# Substitutions in a nanobody against a DUF433 domain-containing protein

The target is a bacterial DUF433 domain-containing protein.

Target sequence: MPARLLYNGSNEDPMPHWQPAAYKEYQWIVADPQLLGGKLAIRGTRLAVSLILECLAGGMTLDDIDQSFDCDFPRQALPEVLKVASEFTDSFHVAA

Starting nanobody, numbered sequentially along the chain: QLQLVETGGGLVKPGGSLRLSCVVSGFTVRNLFMAWVRQAPGKELEWVSTILGVSGRIYYEDSVRGRFTISTDNAKNTLYLQMSSLKPEDTAVYYCARAFVPGDEPTLDYDPWGQGTQVTVSS

Co-folded model of the target and the binder:
């Protein structure tokens, strides 16, 4: 590779150590107004929970997600992604 | 390896139309955030549009919204930019590129880039 991936958003220089707020007791789900406008996101990434769900629904594997976004998607986050989606859908109902 | 080849540029009069094509090899185009980015002479790169085909997410820079349409043809593994109502300020080299982040934000984090195709809008 010519020059190391310039401007790829990852480097060895320390970024500020700001961390987004955890969503409830989740280890891998965050919700912070400074990240994606407050959408639920995967800790350590700029990937929204909704994006991951859409990719999986579209037939992408987790390996496809790693390649597509050049990331090491935290596999431990997947159960939490599914759990938070389950909680949101369980609380929805059509009013009479 | 991911390779991108743009075609379809040319000279067009104001109000005219062009369709740019970007043939993608090495990856399935629907699985990528694919973008069109342009650079006018002496100016900075400007993000134009992004699509993630698998999800149907599509984003446009404000000045092209309503005039440009981004799309993919998954059978041909090809990205398109249909440009209409072209203006002299649309004159630029247009690149297709793969992005690594959600596509509604300008970024310089594209890898790889195509070689670019010149669009010139002039009387």

All structures and effects on binding are computed from a predicted interface, and none is measured.

## R to W at position 57

Binder R57, in CDR2, forms a salt bridge with target E54, hydrogen-bonds to S50 and rests against L51, close to the positive charge of K39. In the tryptophan mutant, predicted binding is greatly diminished, and the starting design remains the reference for comparison.

The mutant cannot be placed reliably on the target. Tryptophan has no charge to pair with E54, and its rigid ring probably fits this polar patch poorly.

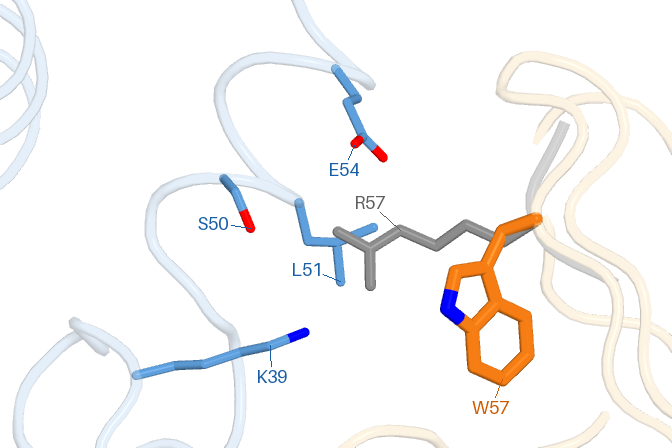
R to W at position 57, overlaid on the reference pose, with the old side chain gray, the new one orange and target K39, S50, L51 and E54 blue. Each close-up shows one of several predicted models, with close polar atoms joined by dashes; the text goes by what most predictions agree on, which may be fewer bonds.

## V to L at position 54 and L to D at position 108

V54 in CDR2 sits against target C55, G58 and M60, while L108 in CDR3 has no consistent target contact. The pair appears to impair predicted binding severely, so the reference stays.

No dependable pose emerges. Leucine may be too long for the space beside target G58, or aspartate may disturb CDR3, but the two effects cannot be separated.

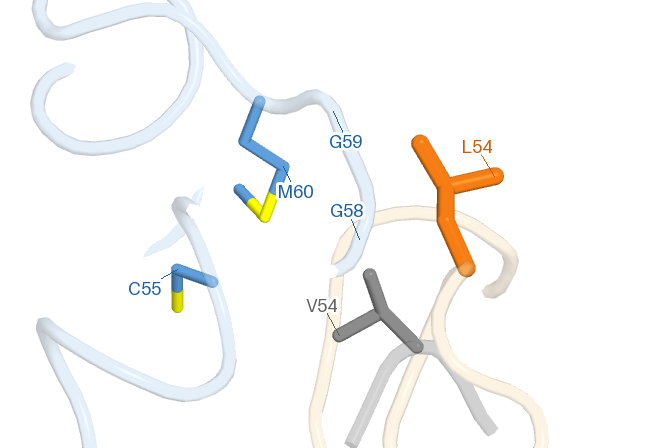
V to L at position 54, with target C55, G58, G59 and M60.

## R to N at position 30 and P to Y at position 102

R30 in CDR1 hydrogen-bonds to the backbone of target G58, and P102 in CDR3 grazes target R46. These substitutions yield a binder expected to grip the target less firmly than the reference, and both are dropped.

The new contacts are uncertain. Asparagine may be too short to reach G58, and tyrosine may crowd the CDR3 contact.

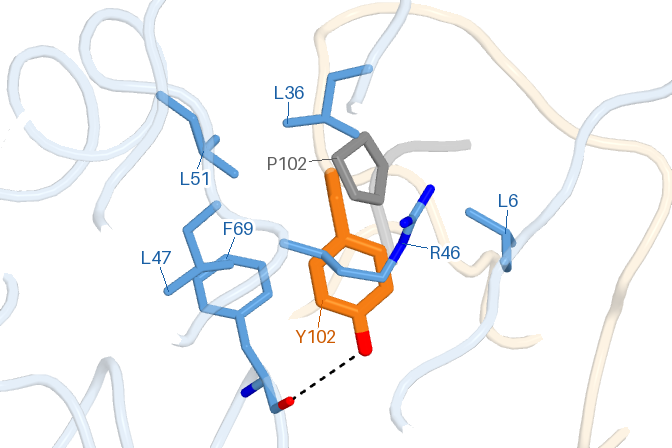
P to Y at position 102, with target L6, L36, R46, L47, L51 and F69.

## L to I at position 108

L108 in CDR3 makes no lasting contact with the target. Here isoleucine keeps predicted binding about steady, and the reference is unchanged.

The pose shifts, and I108 brushes target L6 and Y7. Such light contact probably buries too little surface to matter.

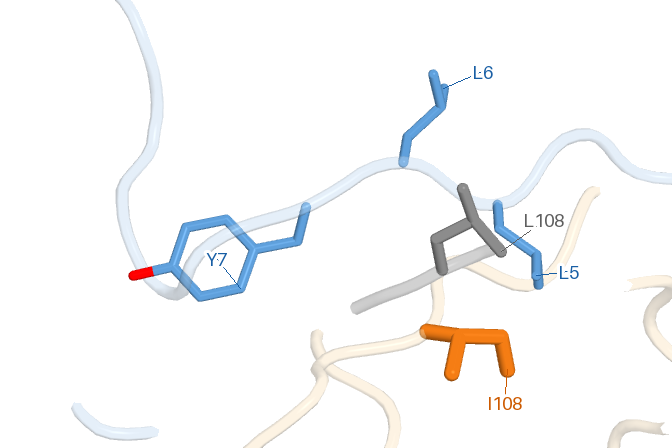
L to I at position 108, with target L5, L6 and Y7.

## L to F at position 52

L52 in CDR2 only just reaches target L51, C55 and F69. Our calculations indicate that phenylalanine favors complex formation, and this mutant becomes the reference.

F52 lies against target L51 and C55, and its larger ring probably fills a nonpolar space that leucine leaves partly empty. As the pose adjusts, binder F100 meets target F69. Binder R57 moves away from the like charge of target K39 and gives up its contacts with S50 and L51, suggesting that those contacts are dispensable.

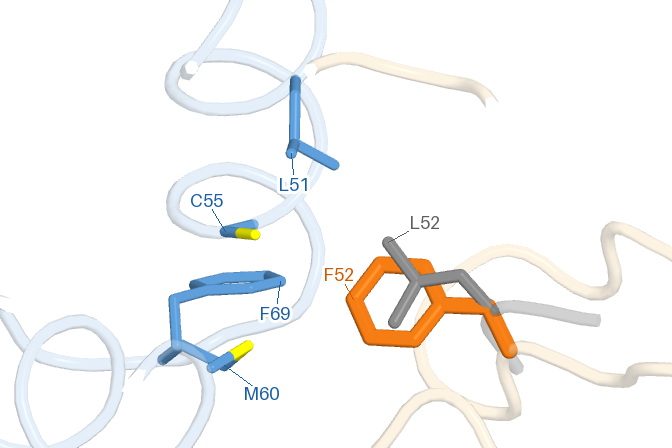
L to F at position 52, with target L51, C55, M60 and F69.

## F to W at position 52 and S to F at position 55

In CDR2, F52 contacts target L51 and C55, and S55 lies against target E54. In the double mutant, modelled binding is diminished, so the reference keeps F52 and S55.

W52 retains both contacts and adds E54, whereas F55 hardly reaches that glutamate. A small hydroxyl probably suits the charged neighbor better than a phenyl ring does, although the bulk of tryptophan could also be responsible.

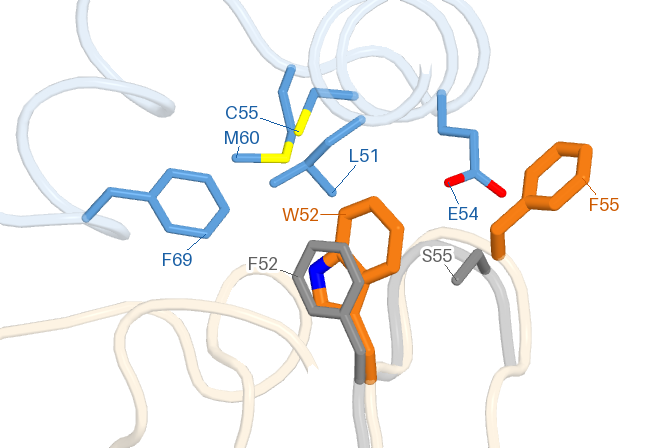
F to W at position 52 and S to F at position 55, with target L51, E54, C55, M60 and F69.

## G to Q at position 103

The backbone of G103 in CDR3 hydrogen-bonds to that of target R46. Glutamine appears to have essentially no effect on predicted binding and is not adopted.

In a shifted pose, Q103 leans on target L36 instead, and binder R98 loses its hydrogen bond to the backbone of target Q67. The new packing may roughly offset the lost bonds.

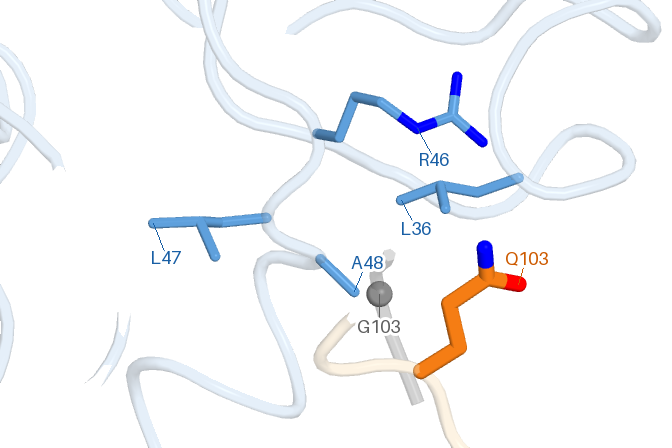
G to Q at position 103, with target L36, R46, L47 and A48.

## G to A at position 26 and G to E at position 103

G26 in CDR1 skims target Q67, and G103 in CDR3 has its backbone bond to target R46. The substitutions yield a binder predicted to grip about as firmly as the reference, which stays in place.

A26 still makes only glancing contact with Q67. The pose shifts, and E103 trades the backbone bond for packing against target L36 and A48 and a salt bridge with K39, plausibly an even exchange.

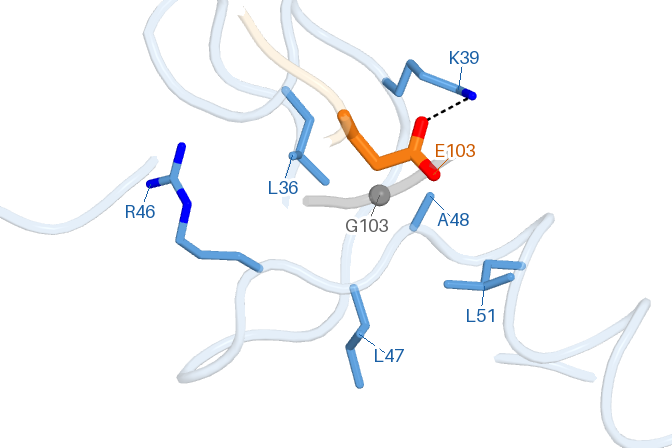
G to E at position 103, with target L36, K39, R46, L47, A48 and L51.

## F to Y at position 27 and F to T at position 100

F27 in CDR1 rests on target Q67, while F100 in CDR3 contacts target Y7, F69 and D70. Here the pair raises predicted binding, and both substitutions join F52 in the reference.

Y27 lies against target Q67 and S68 and hydrogen-bonds to S68 and the backbone of D64. T100 touches target F69 only lightly. In the altered pose, binder F52 reaches F69, and binder P102 settles against target L47 and L51. The added hydroxyl at 27 may help, or the smaller residue at 100 may let neighboring side chains seat better, but this mutant isolates neither effect.

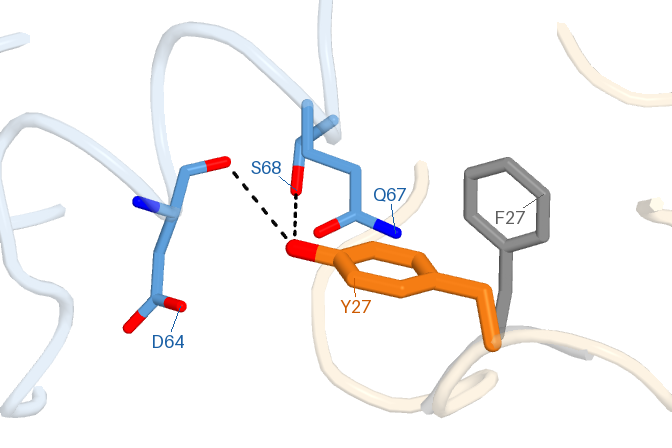
F to Y at position 27, with target D64, Q67 and S68.

## L to E at position 108

L108 in CDR3 still has no regular partner on the target. In the glutamate mutant, computed binding is preserved, and the reference keeps leucine.

E108 finds no partner either, which may explain the tolerance. Binder F52 loses contact with target L51 and F69, and binder D104 loses a salt bridge with target K39. The contacts do not explain why these losses cost so little.

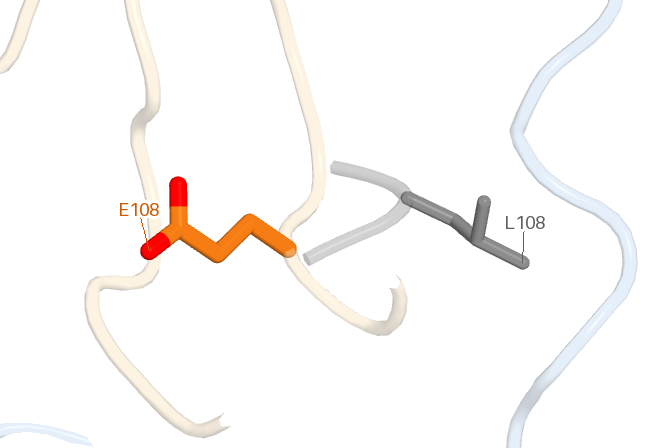
L to E at position 108, with the reference overlaid on the new pose and no target residue near enough to draw.

## Y to L at position 27

Y27 in CDR1 contacts target Q67 and S68, with hydrogen bonds to S68 and the D64 backbone. Leucine appears to leave predicted binding about the same, and tyrosine is retained.

L27 keeps only the packing against Q67, so the tyrosine's hydrogen bonds seem to add little. This hints that T100 contributes to the earlier paired gain, though it is not tested alone.

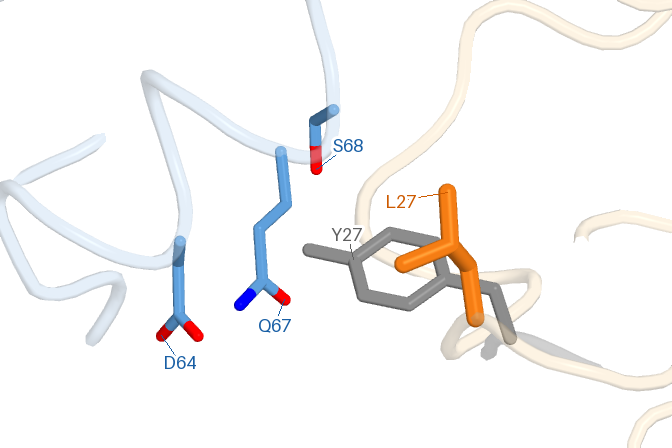
Y to L at position 27, with target D64, Q67 and S68.

## R to E at position 30 and N to S at position 31

In CDR1, R30 bonds to the backbone of target G58, while N31 lies against target M60 and uses its own backbone to bond to S68. The substitutions yield a binder expected to grip far less firmly than the reference, and neither is kept.

The complex has no trustworthy pose. Glutamate cannot donate a hydrogen bond to a backbone carbonyl as arginine can, and serine offers M60 less surface. Both mutants that replace R30 fare worse, but each carries a second substitution that could be responsible.

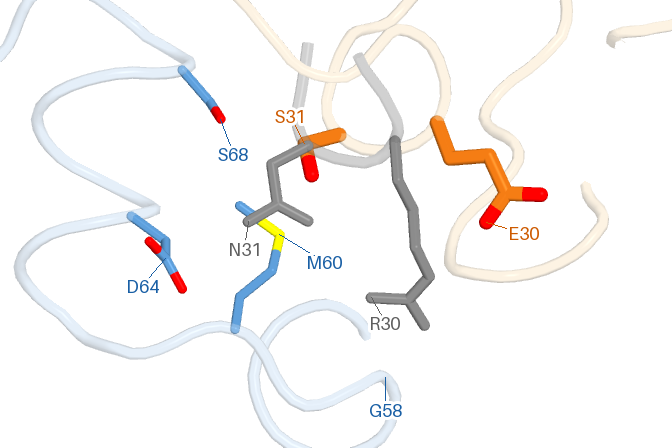
R to E at position 30 and N to S at position 31, with target G58, M60, D64 and S68.

## R to P at position 57

R57 in CDR2 pairs with target E54 and again sits near the like charge of K39. Our calculations indicate that proline strongly disfavors complex formation, so the reference keeps arginine.

No clear placement is predicted. Proline may distort the backbone, but because tryptophan also fares badly here, loss of the E54 salt bridge is the simplest shared explanation.

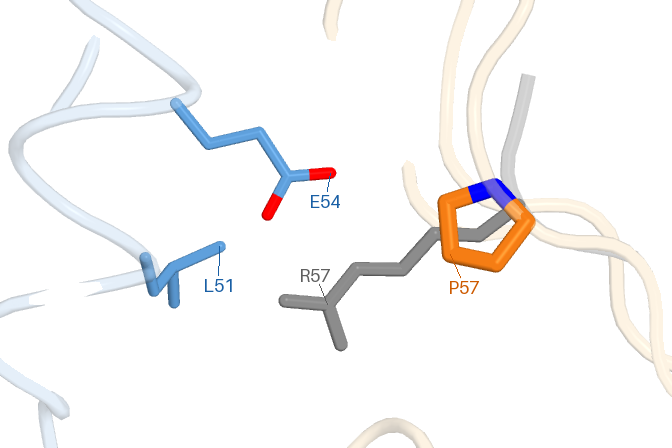
R to P at position 57, overlaid on the reference pose, with target L51 and E54.

## P to D at position 102

P102 in CDR3 nestles against target L47, L51 and F69. In the aspartate mutant, predicted binding is enhanced, and this design becomes the reference.

The pose changes, and D102 forms a salt bridge with target R46. Binder G103 regains its backbone bond to R46, binder V101 takes up contact with F69, and binder F52 meets target E54. Binder Y27 loses its interactions with D64 and S68. The loop probably benefits from gaining a charge pair while valine takes over some of proline's nonpolar packing.

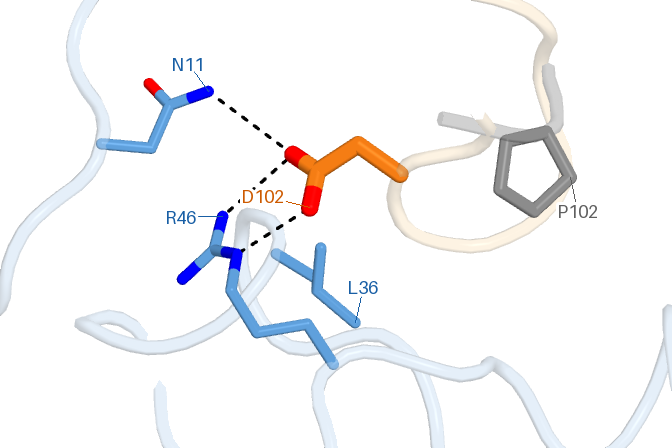
P to D at position 102, with the earlier binder overlaid on the new pose beside target N11, L36 and R46.

## N to I at position 31 and F to R at position 52

N31 in CDR1 touches target M60 and bonds through its backbone to S68, while F52 in CDR2 lies against target E54 and C55. The pair appears to impair modelled binding severely and is set aside.

I31 keeps both interactions and also packs against S68, and R52 forms a salt bridge with E54 but leaves C55. In the shifted pose, binder L32 loses target S68, binder D104 loses its bond to target S50, and binder D111 approaches the like charge of target D70. An extra salt bridge may be poor compensation for aromatic packing, though I31 could share the blame.

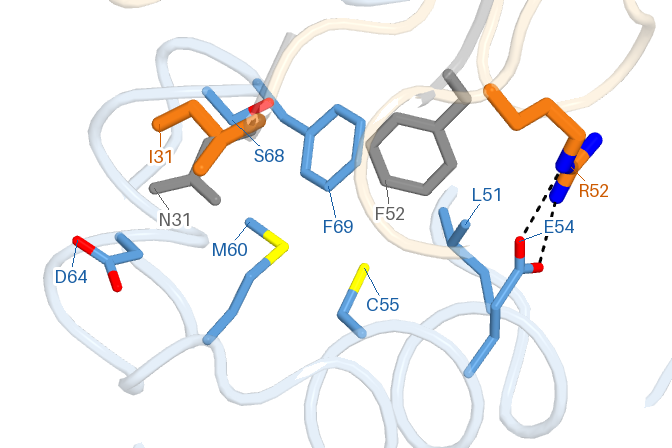
N to I at position 31 and F to R at position 52, with target L51, E54, C55, M60, D64, S68 and F69.

## D to T at position 104

D104 in CDR3 lies against target K39, forms a salt bridge with it and hydrogen-bonds to S50. Threonine yields a binder predicted to grip about as firmly as the reference, which keeps aspartate.

T104 retains only the packing against K39. The lost polar interactions may do little more than repay the cost of drawing aspartate out of water.

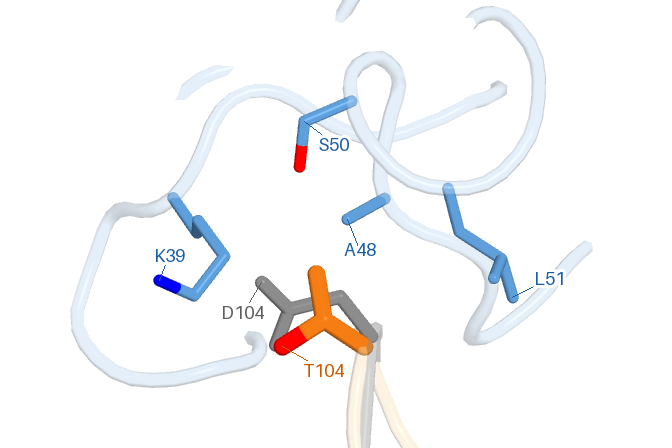
D to T at position 104, with target K39, A48, S50 and L51.

## G to E at position 103

G103 in CDR3 now pairs its backbone with those of target R46 and A48. Here glutamate sharply lowers predicted binding, and glycine stays.

The pose shifts, leaving E103 without a stable target contact. Binder D104 loses its packing against target K39 and its bond to S50, while binder Y27 gains a hydrogen bond to target D70. The same substitution is tolerated earlier, alongside A26, when position 102 is proline. With D102 present, it creates an unbroken acidic run from 102 to 105, which may repel itself, or this loop shape may need glycine's flexibility.

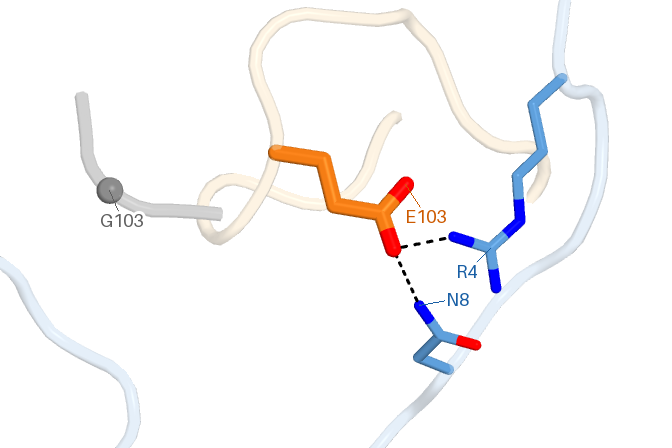
G to E at position 103, with the reference overlaid on the new pose beside target R4 and N8.

## D to Y at position 109

D109 in CDR3 has no persistent contact with the target. Our calculations indicate that tyrosine is roughly neutral toward complex formation, so the reference stands.

Y109 reaches target N8, but this contact lies outside the main site and probably adds little.

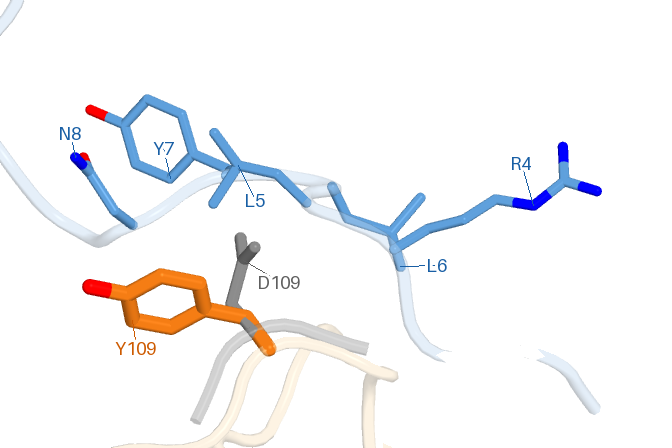
D to Y at position 109, with target R4, L5, L6, Y7 and N8.

## The final design and what the target favors

The best design carries F to Y at position 27, L to F at position 52, F to T at position 100 and P to D at position 102. Its predicted binding is far better than that of the start, and its interface is modelled with confidence.

Final sequence: QLQLVETGGGLVKPGGSLRLSCVVSGYTVRNLFMAWVRQAPGKELEWVSTIFGVSGRIYYEDSVRGRFTISTDNAKNTLYLQMSSLKPEDTAVYYCARATVDGDEPTLDYDPWGQGTQVTVSS

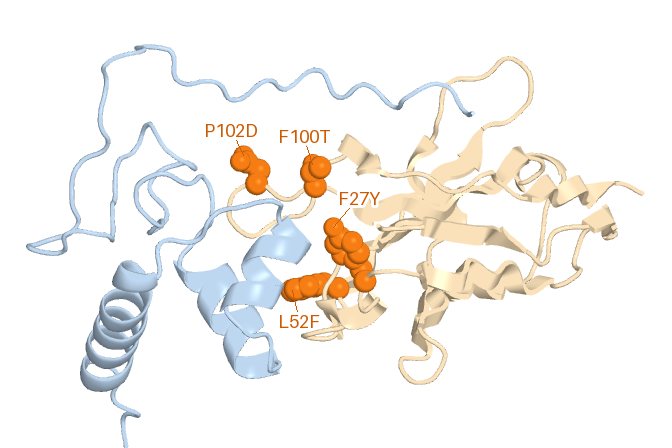
The whole final complex, with the target pale blue, the binder pale orange and the side chains that differ from the start as orange spheres.

In CDR2, the predictions favor arginine at 57 to pair with target E54, and phenylalanine at 52 to lie against E54 and C55. Paired substitutions suggest keeping the neighbors small, with V54 against target G58 and M60 and S55 bonding to E54.

In CDR3, they favor aspartate at 102 opposite target R46, followed by a glycine whose backbone pairs with R46 and A48. Binder V101 and F33 cover target F69, and binder R98 engages target S68 and D70, although these positions are not varied. A small residue at 100 may help, while 104, 108 and 109 tolerate the substitutions tried.

In CDR1, either tyrosine or leucine at 27 serves against target Q67. Binder R30 and N31, facing target G58, M60 and S68, seem best retained, on the evidence of double mutants only.

The predictions argue most clearly against replacing binder R57 with tryptophan or proline, and against glutamate at 103 once D102 is present. More tentatively, they disfavor extra bulk at 54 and 55, and tryptophan or arginine at 52.